An arginine on one of the target's helices stands out from its surroundings: a long, positively charged side chain amid leucines, valines and alanines, with a strand running nearby. The target is a BON domain-containing protein from Pirellulaceae, possibly just one domain of it, and the binder is a nanobody of 124 residues. Every structure and outcome here comes from computer prediction, with nothing measured at the bench.

The target reads: MIPNPTIDDICRKIETSVQRVASITELRCTNEDGKFVLHGRASSREEALLAGVAARLVPGVQTISSELKVSRS

The starting nanobody reads: QVQLQQSGGGLVQAGGSLRLSCAASGRTSSIVSNGWFRQAPGKEREFVGGIIVLNGYTTYADSVRGRFTISRDDAKATVYLQMNSLKPEDTAVYYCATGRVAPSGGRYIFGWIWGQGTQVTVSS

Predicted structure:
């Protein structure tokens, strides 16, 4: 079994991109069945949207799937 | 469905400027971001820059930062790429892309829809 450092590197770039525009608690990027998935908690729907959009700006990613949870005030 | 129409490319001398346009039609209210990409012959398609619709945040590849500017006219659902101080290495087919979000199985899917491409050629 060969590790896939390209996937890990892309997840690191995704997490970096998200942190530039949104504050996501326990932010984590995974790759599940070939799809990149965001996990964590956002303070608002706007923050969750910003996170997913920012993740999508990372080169090499066709789609982003988001499981971010929204915590209301 | 969203459809994209690109315009504005062409041939320009080094040091010159061009502005690319990308007009969206259809379900434009679902657009959450716009991106610009480019592909030179024999190279991979590379990210040039992007804009988030909600807050106007822009980001750029290092190779174009300070020379290229993205703007958006929300009323026309049109994104622009202003390219200044063009260099021969900027020669490529430029693609606009629109970011969309949709629910799927308890998740939200963020993806790109691509324009047809516009050739930009910068002569020395």
């Amino acid at each position: 079994m060969i590790p896939n450092p390209t996937i890990d590197d892309i997840c690191r770039k995704i997490e970096t991109s998200v942190q530039r525009v949104a504050s996501i608690t326990e932010l984590r990027c995974t790759n599940e069945d070939g799809k990149f998935v965001l996990h964590g908690r956002a303070s608002s729907r706007e923050e969750a949207l910003l996170a997913g959009v920012a993740a999508r700006l990372v080169p090499g990613v066709q789609t982003i799937s988001s499981e971010l949870k929204v915590s209301r005030s | 469905q969203v459809q994209l129409q690109q315009s504005g490319g062409g041939l320009v001398q080094a040091g010159g400027s061009l502005r690319l346009s990308c007009a969206a039609s259809g379900r434009t209210s679902s657009i959450v971001s716009n991106g610009w990409f480019r592909q030179a012959p024999g190279k991979e398609r590379e990210f040039v820059g992007g804009i988030i619709v909600l807050n106007g945040y822009t980001t750029y590849a290092d190779s174009v930062r300070g020379r290229f500017t993205i703007s958006r006219d929300d009323a026309k659902a049109t994104v622009y790429l202003q390219m200044n101080s063009l260099k021969p290495e900027d020669t490529a087919v430029y693609y606009c892309a629109t970011g969309r979000v949709a629910p799927s199985g308890g998740r939200y899917i963020f993806g790109w829809i691509w324009g047809q491409g516009t050739q930009v050629t910068v002569s020395s």

Numbering runs sequentially along each chain, without an antibody scheme. The arginine is target R56, and the nanobody initially rests W112 against it. Each design modifies the incumbent, the best design so far, and is compared with it.

Is there any predicted binding penalty from S104→D + I109→E? Both positions are in CDR3, where S104 has no steady contact and I109 lies against target S65. None; it's a bonus, and this design becomes the incumbent. Both new carboxylates form salt bridges with target K35, and E109 also hydrogen-bonds to S65. Charge pairing with the lysine is a plausible reason, though the substitutions share the credit.

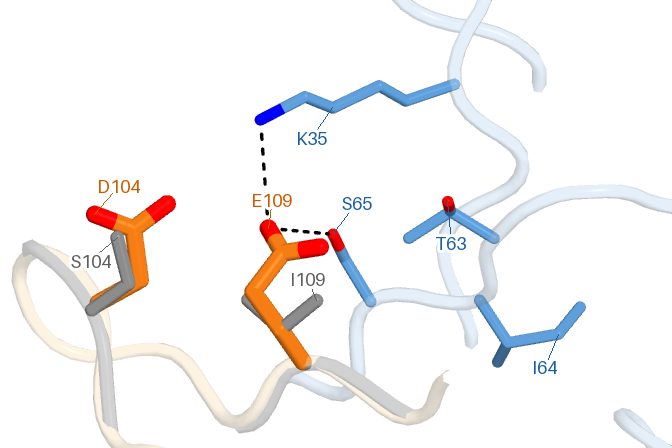
S104→D + I109→E near target K35, T63, I64 and S65, with old side chains gray, new ones orange and target residues blue. In every panel, a dashed line is a polar contact in that particular model; the text follows the consensus of the predictions, so the two can differ.

Does V32→Q, replacing a CDR1 valine that touches target L49 and V53, do anything to predicted binding at all? Yes, it strengthens it, and the incumbent takes on Q32. The glutamine keeps only the contact with L49, but the binder's S33 and the backbone of its G111 now hydrogen-bond to target R56, while framework F47 reaches target L57. The benefit seems indirect, perhaps from the loops settling differently around the arginine.

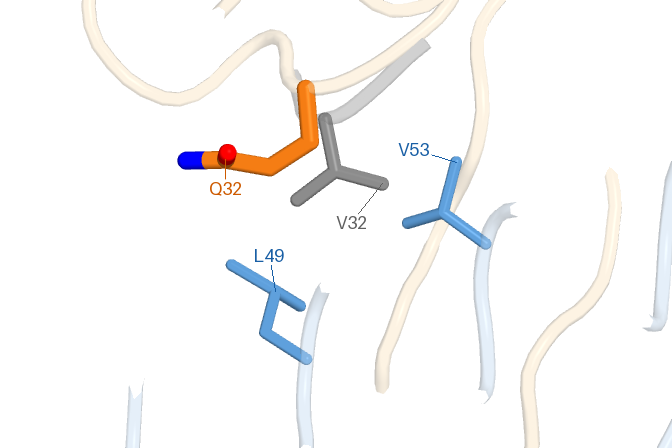
V32→Q beside target L49 and V53.

Is S33→F + Y108→H likely to make the binder stickier toward the target? S33 has that hydrogen bond to R56, and Y108 in CDR3 pairs its backbone with that of target S66. No, likely far less sticky, so the incumbent stays. The prediction finds no reliable placement for the binder. Phenylalanine cannot replace the serine's hydrogen bond and may be too bulky, but the histidine could also be responsible.

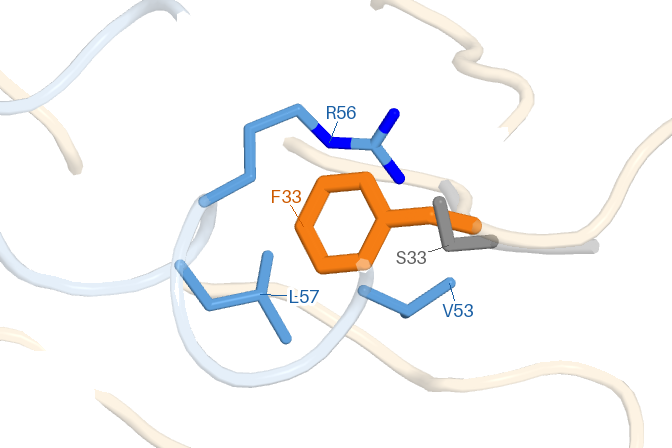
S33→F laid onto the earlier design's pose, with target V53, R56 and L57.

What is the expected binding outcome of N34→D + L54→I + Y108→L? Binder N34 in CDR1 and L54 in CDR2 have no steady contacts at this stage, and Y108 has its backbone bond to target S66. Probably improved binding, and all three substitutions enter the incumbent. D34 and I54 make no steady contacts either, and L108 keeps the backbone bond. The gains come elsewhere: binder I31 meets target L49, and binder Y57 lies against target R20 and hydrogen-bonds to it. A small repositioning may be involved, with no way to say which substitution causes it.

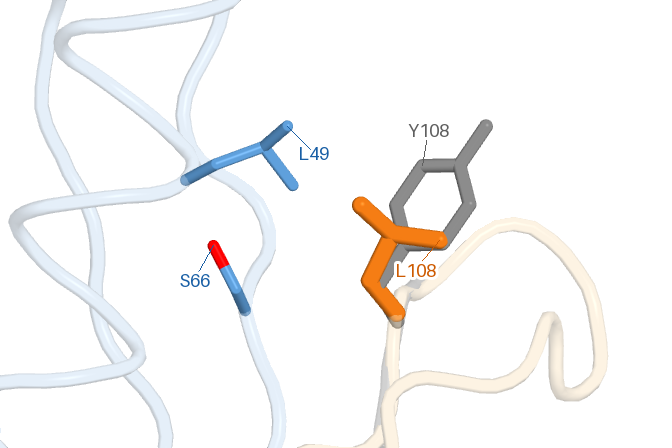
Y108→L beside target L49 and S66.

Does the model see a binding penalty from G99→L, at a CDR3 glycine that only grazes target R56? Yes, a large penalty, and the substitution is dropped. The leucine touches target V53 and R56, and binder E109 recovers a salt bridge to K35 that had lapsed. However, binder S33 loses its bond to R56, F47 leaves target L57, and F110 leaves target V53. The added side chain probably displaces better contacts than it supplies.

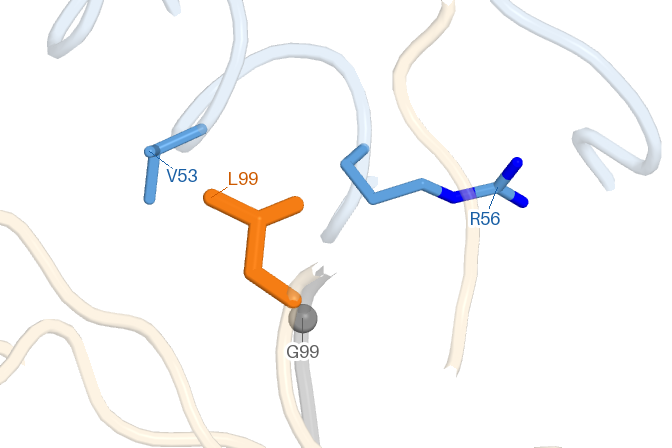
G99→L beside target V53 and R56.

Does N55→S + Y57→K + F110→D do anything to modelled binding? In CDR2, N55 brushes target V21 and L50, while Y57 engages target R20 and V21. In CDR3, F110 covers target L49, G52, V53 and S66 and pairs its backbone with I64. Yes, it weakens it greatly, and the incumbent stands. No dependable bound arrangement emerges. A carboxylate on a greasy patch and a lysine facing an arginine are both plausible culprits.

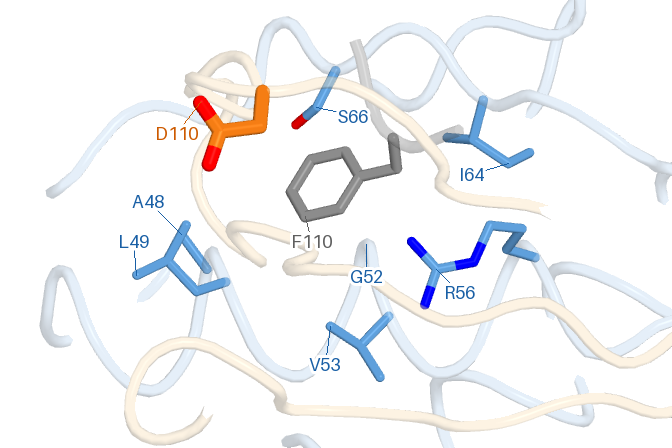
F110→D laid onto the earlier design's pose, with target A48, L49, G52, V53, R56, I64 and S66.

Is G99→L + A102→L likely to make the binder stickier, given that the glycine just skims target R56 and the CDR3 alanine has no steady partner? No, likely much less sticky, and neither is kept. L99 meets target V53, while L102 finds nothing. Binder E109 gains bonds to K35 and S65, and F110's backbone bonds to R56, but S33 and G111 both release that arginine, and W112 loses its bond to the backbone of target Q62. Crowding at position 99 again seems the likely cause.

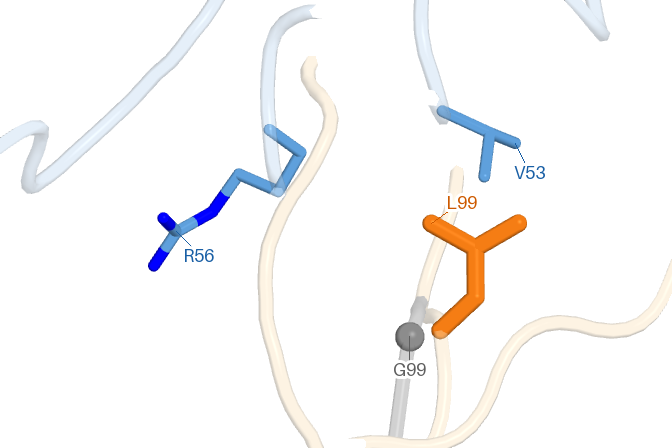
G99→L, here accompanying A102→L, with target V53 and R56.

What binding outcome should we expect from S29→D + S33→V in CDR1, where S29 has no steady contact and S33 hydrogen-bonds to target R56? Probably much diminished binding, leaving the incumbent in place. D29 stays unengaged, and V33 lies against target V53 and L57 with no hydroxyl to offer R56. The backbone of binder R100 picks up the arginine, but F110 slips off V53 and W112 off L57. The valine, being at the interface, is the stronger suspect.

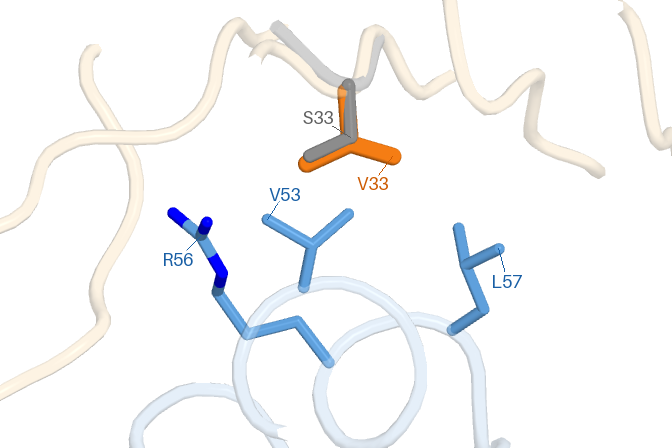
S33→V, here accompanying S29→D, with target V53, R56 and L57.

Is a binding penalty predicted for S33→V + G111→V? Both original residues hydrogen-bond to target R56, the serine from CDR1 and the glycine through its CDR3 backbone. Yes, a heavy one, so the design is set aside. The model cannot place the binder with confidence. Branched side chains at both positions may disrupt the arginine's surroundings, although their separate effects are unresolved.

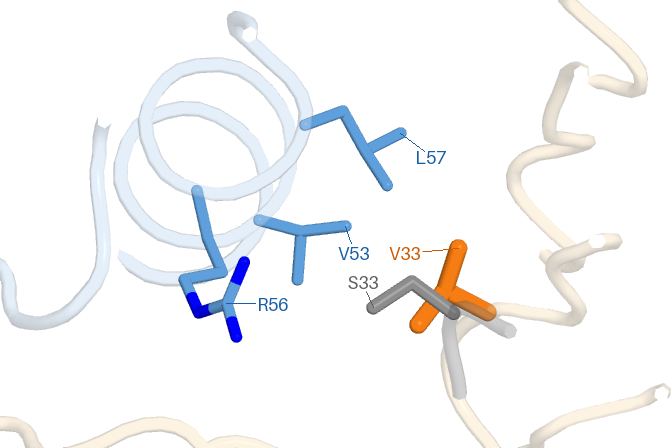
S33→V, here accompanying G111→V, with target V53, R56 and L57.

Does S33→V alone, replacing the serine bonded to target R56, do anything to predicted binding? Yes, it weakens it sharply, and S33 stays. The valine again contacts target V53 and L57. Binder Y57 gains contact with target L57 but stops packing against R20, and W112 loses L57. This substitution is sufficient for a large predicted loss, suggesting that hydrophobic contact here is a poor exchange for a small hydrogen-bonding side chain.

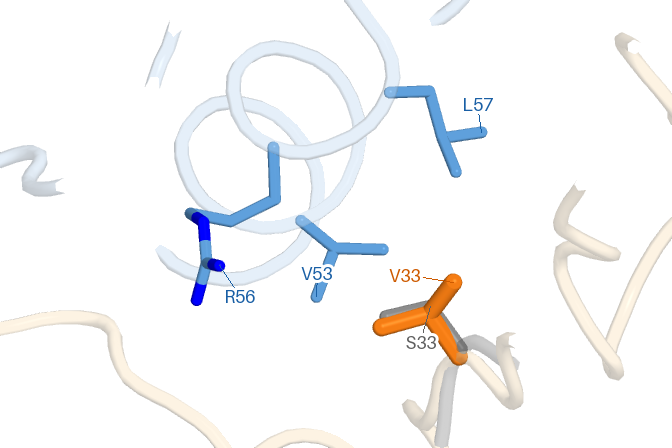
S33→V on its own, beside target V53, R56 and L57.

Is E109→I + F110→Y likely to make the binder stickier? In the incumbent, E109 only brushes target T63 and I64, while F110 covers the patch around target L49, G52 and V53. No, likely far less sticky, and both are discarded. I109 rests on target S65, Y110 keeps the phenylalanine's contacts and adds R56, and binder W114 reaches target Q62. Yet G111 loses its backbone bond to R56. The extra hydroxyl may disturb the arginine, though the lost charge at 109 could also matter.

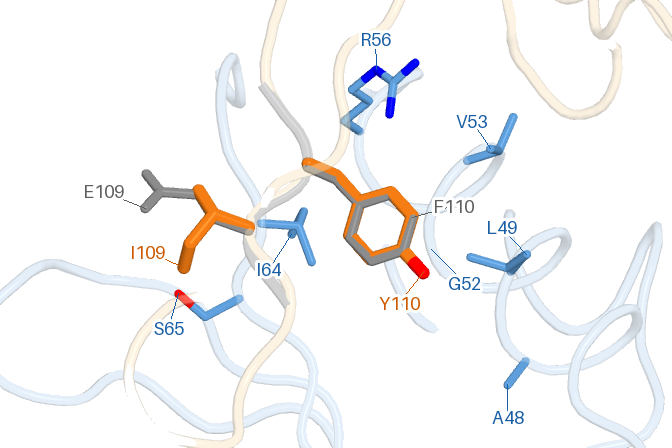
E109→I + F110→Y with target A48, L49, G52, V53, R56, I64 and S65.

What is the expected binding outcome of D104→S, which returns the aspartate paired with target K35 to its starting identity? Probably unchanged binding, and the incumbent keeps D104. The serine makes no steady contact, while binder E109 now touches and hydrogen-bonds to target S65. The salt bridge appears dispensable in this background, perhaps because it is exposed to water or because E109 compensates.

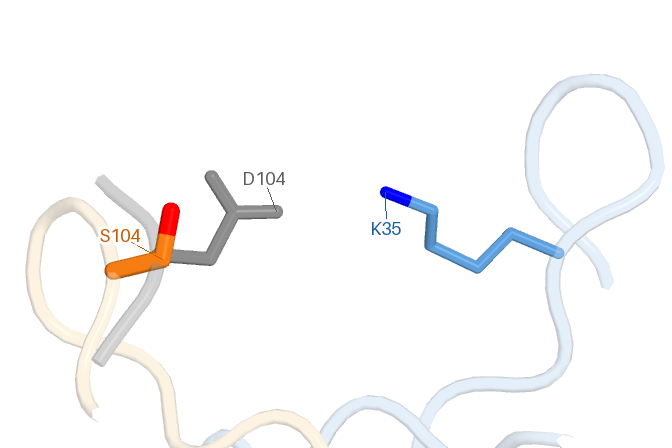
D104→S beside target K35.

Should we expect any binding penalty from F110→M + W112→N? F110 covers the target's hydrophobic patch, and W112 lies against target R56, L57 and Q62, also hydrogen-bonding to the Q62 backbone. Yes, a severe one, and the incumbent is retained. No convincing complex is predicted. Flexible methionine and small, polar asparagine probably cannot replace the broad surfaces of these rings, though neither substitution is examined alone.

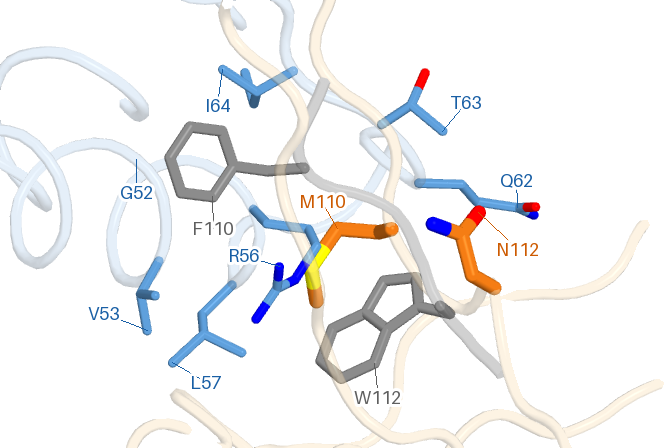
F110→M + W112→N laid onto the earlier design's pose, with target G52, V53, R56, L57, Q62, T63 and I64.

Does Y57→E + T58→E + G99→L do anything to computed binding? Binder Y57 engages target R20 and V21, its CDR2 neighbor T58 has no steady contact, and G99 sits just within reach of target R56. Yes, it weakens it greatly, and nothing carries forward. E57 forms a salt bridge with R20 but gives up the ring's packing, E58 stays unengaged, and L99 meets target V53. Binder E109 and the F110 backbone gain polar contacts, while S33 and G111 lose R56 and F110 loses V53. G99→L already brings a large predicted loss alone, so the new salt bridge's worth is unclear.

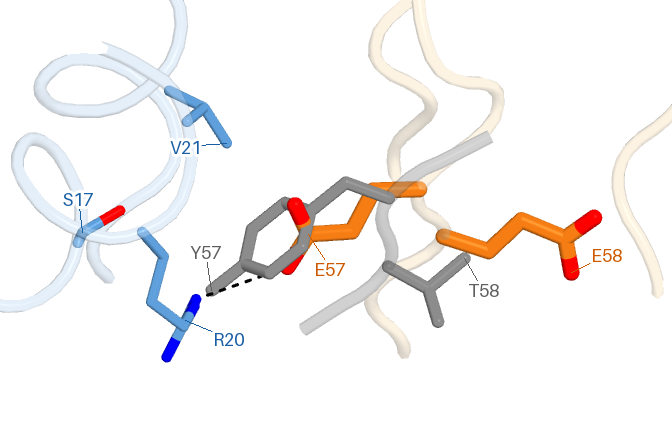
Y57→E + T58→E with target S17, R20 and V21.

Is S33→T + L108→V likely to make the binder stickier, where the serine bonds to target R56 and the leucine's backbone to target S66? No, likely less sticky, so the incumbent holds. Both hydrogen bonds survive, and T33 adds contact with target L57. The decline is milder than with valine at 33, consistent with the hydroxyl being useful. The contacts do not explain the remaining loss, which could come from either new branched side chain.

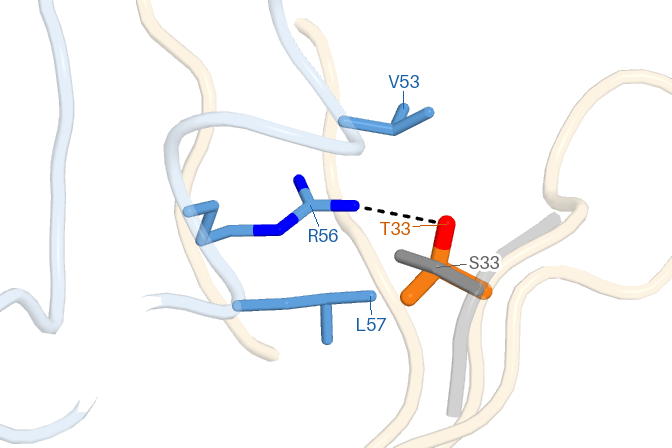
S33→T beside target V53, R56 and L57.

What do we expect for binding after I51→H + L108→H? I51 in CDR2 makes only glancing contact with target L57, and L108 pairs its backbone with target S66. Probably greatly diminished binding, and the design goes no further. Each histidine preserves its predecessor's contact, but binder I31 leaves target L49 and Y57 loses its hydrogen bond to target R20. Polar rings in place of aliphatic side chains may shift the loops, although the contacts account poorly for so large a drop.

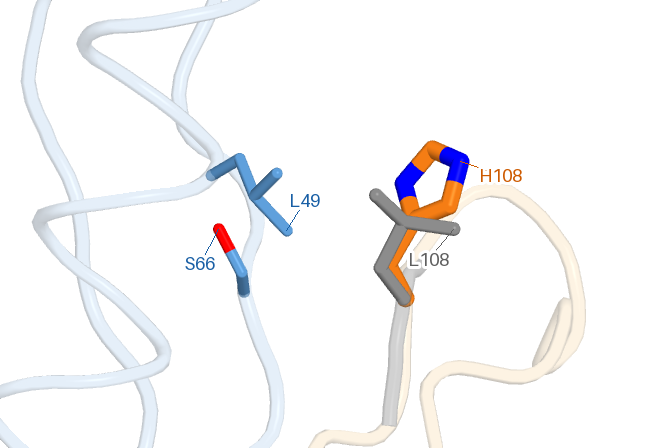
L108→H beside target L49 and S66.

Is there a modelled binding penalty from R107→H + L108→F + F110→W in CDR3? R107 forms salt bridges with target E32 and E67 and lies against V37 and S66, L108 has its backbone bond to S66, and F110 covers the hydrophobic patch. Yes, a large one, and the incumbent remains. H107 scarcely reaches S66 and E67. F108 touches target A48, L49 and S66, but W110 retains only G52 and I64, and the backbone pairing with the strand disappears. Binder D104 also loses K35, and W112 loses Q62. Lost charge and excess bulk probably combine to unseat the loop.

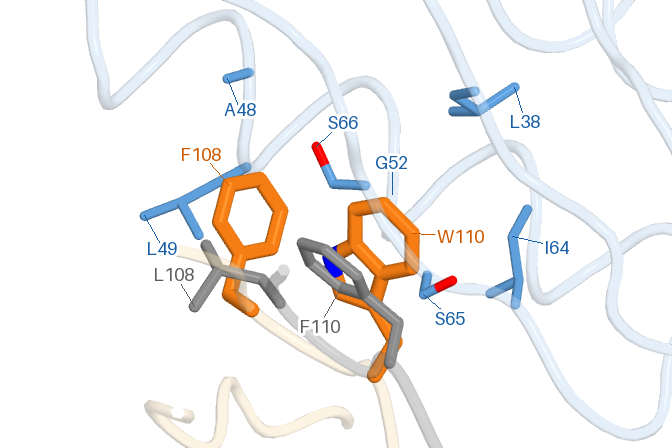
L108→F + F110→W with target L38, A48, L49, G52, I64, S65 and S66.

Does T58→E, at a CDR2 threonine with no steady target contact, do anything to predicted binding? Yes, it weakens it, and T58 is kept. The glutamate has no steady contact either, so the interface offers no direct explanation. Threonine may simply support the local binder structure better.

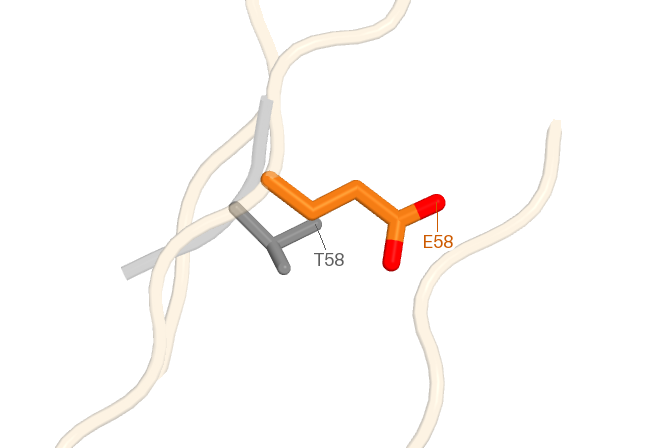
T58→E, with no target residue close enough to be drawn.

The best design overall therefore carries V32→Q + N34→D + L54→I + S104→D + Y108→L + I109→E. It is predicted to bind far better than the starting nanobody, with moderate confidence in the modelled interface.

Its sequence is: QVQLQQSGGGLVQAGGSLRLSCAASGRTSSIQSDGWFRQAPGKEREFVGGIIVINGYTTYADSVRGRFTISRDDAKATVYLQMNSLKPEDTAVYYCATGRVAPDGGRLEFGWIWGQGTQVTVSS

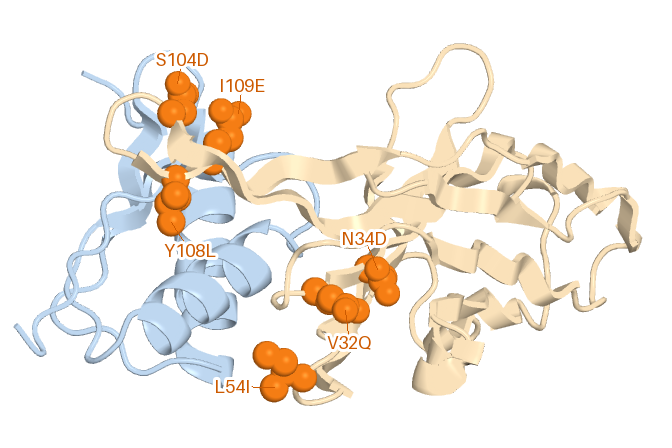
The whole final complex, with the target pale blue, the binder pale orange and side chains that differ from the start shown as orange spheres.

What does this target want from a binder? Around target R56, the predictions favor a small hydroxyl at binder position 33, glycines at 99 and 111, and tryptophan at 112. Along the target's strand, they favor backbone pairing from binder positions 108 and 110, with leucine at 108 and phenylalanine at 110 covering target L49, G52 and V53. The favored design also holds R107 against target E32 and E67, Y57 against target R20 and V21, and I31, F47 and I52 against the hydrophobic helix surface, though these are not varied individually. Glutamine is preferred to valine at binder position 32, while the salt bridge from D104 to target K35 looks optional.

The predictions disfavor leucine at binder position 99, valine at 33 and glutamate at 58, and every design that replaces F110 fares far worse, always alongside other substitutions. Above all, they argue against adding bulk near target R56, where new hydrophobic contacts repeatedly come at the expense of hydrogen bonds to the arginine.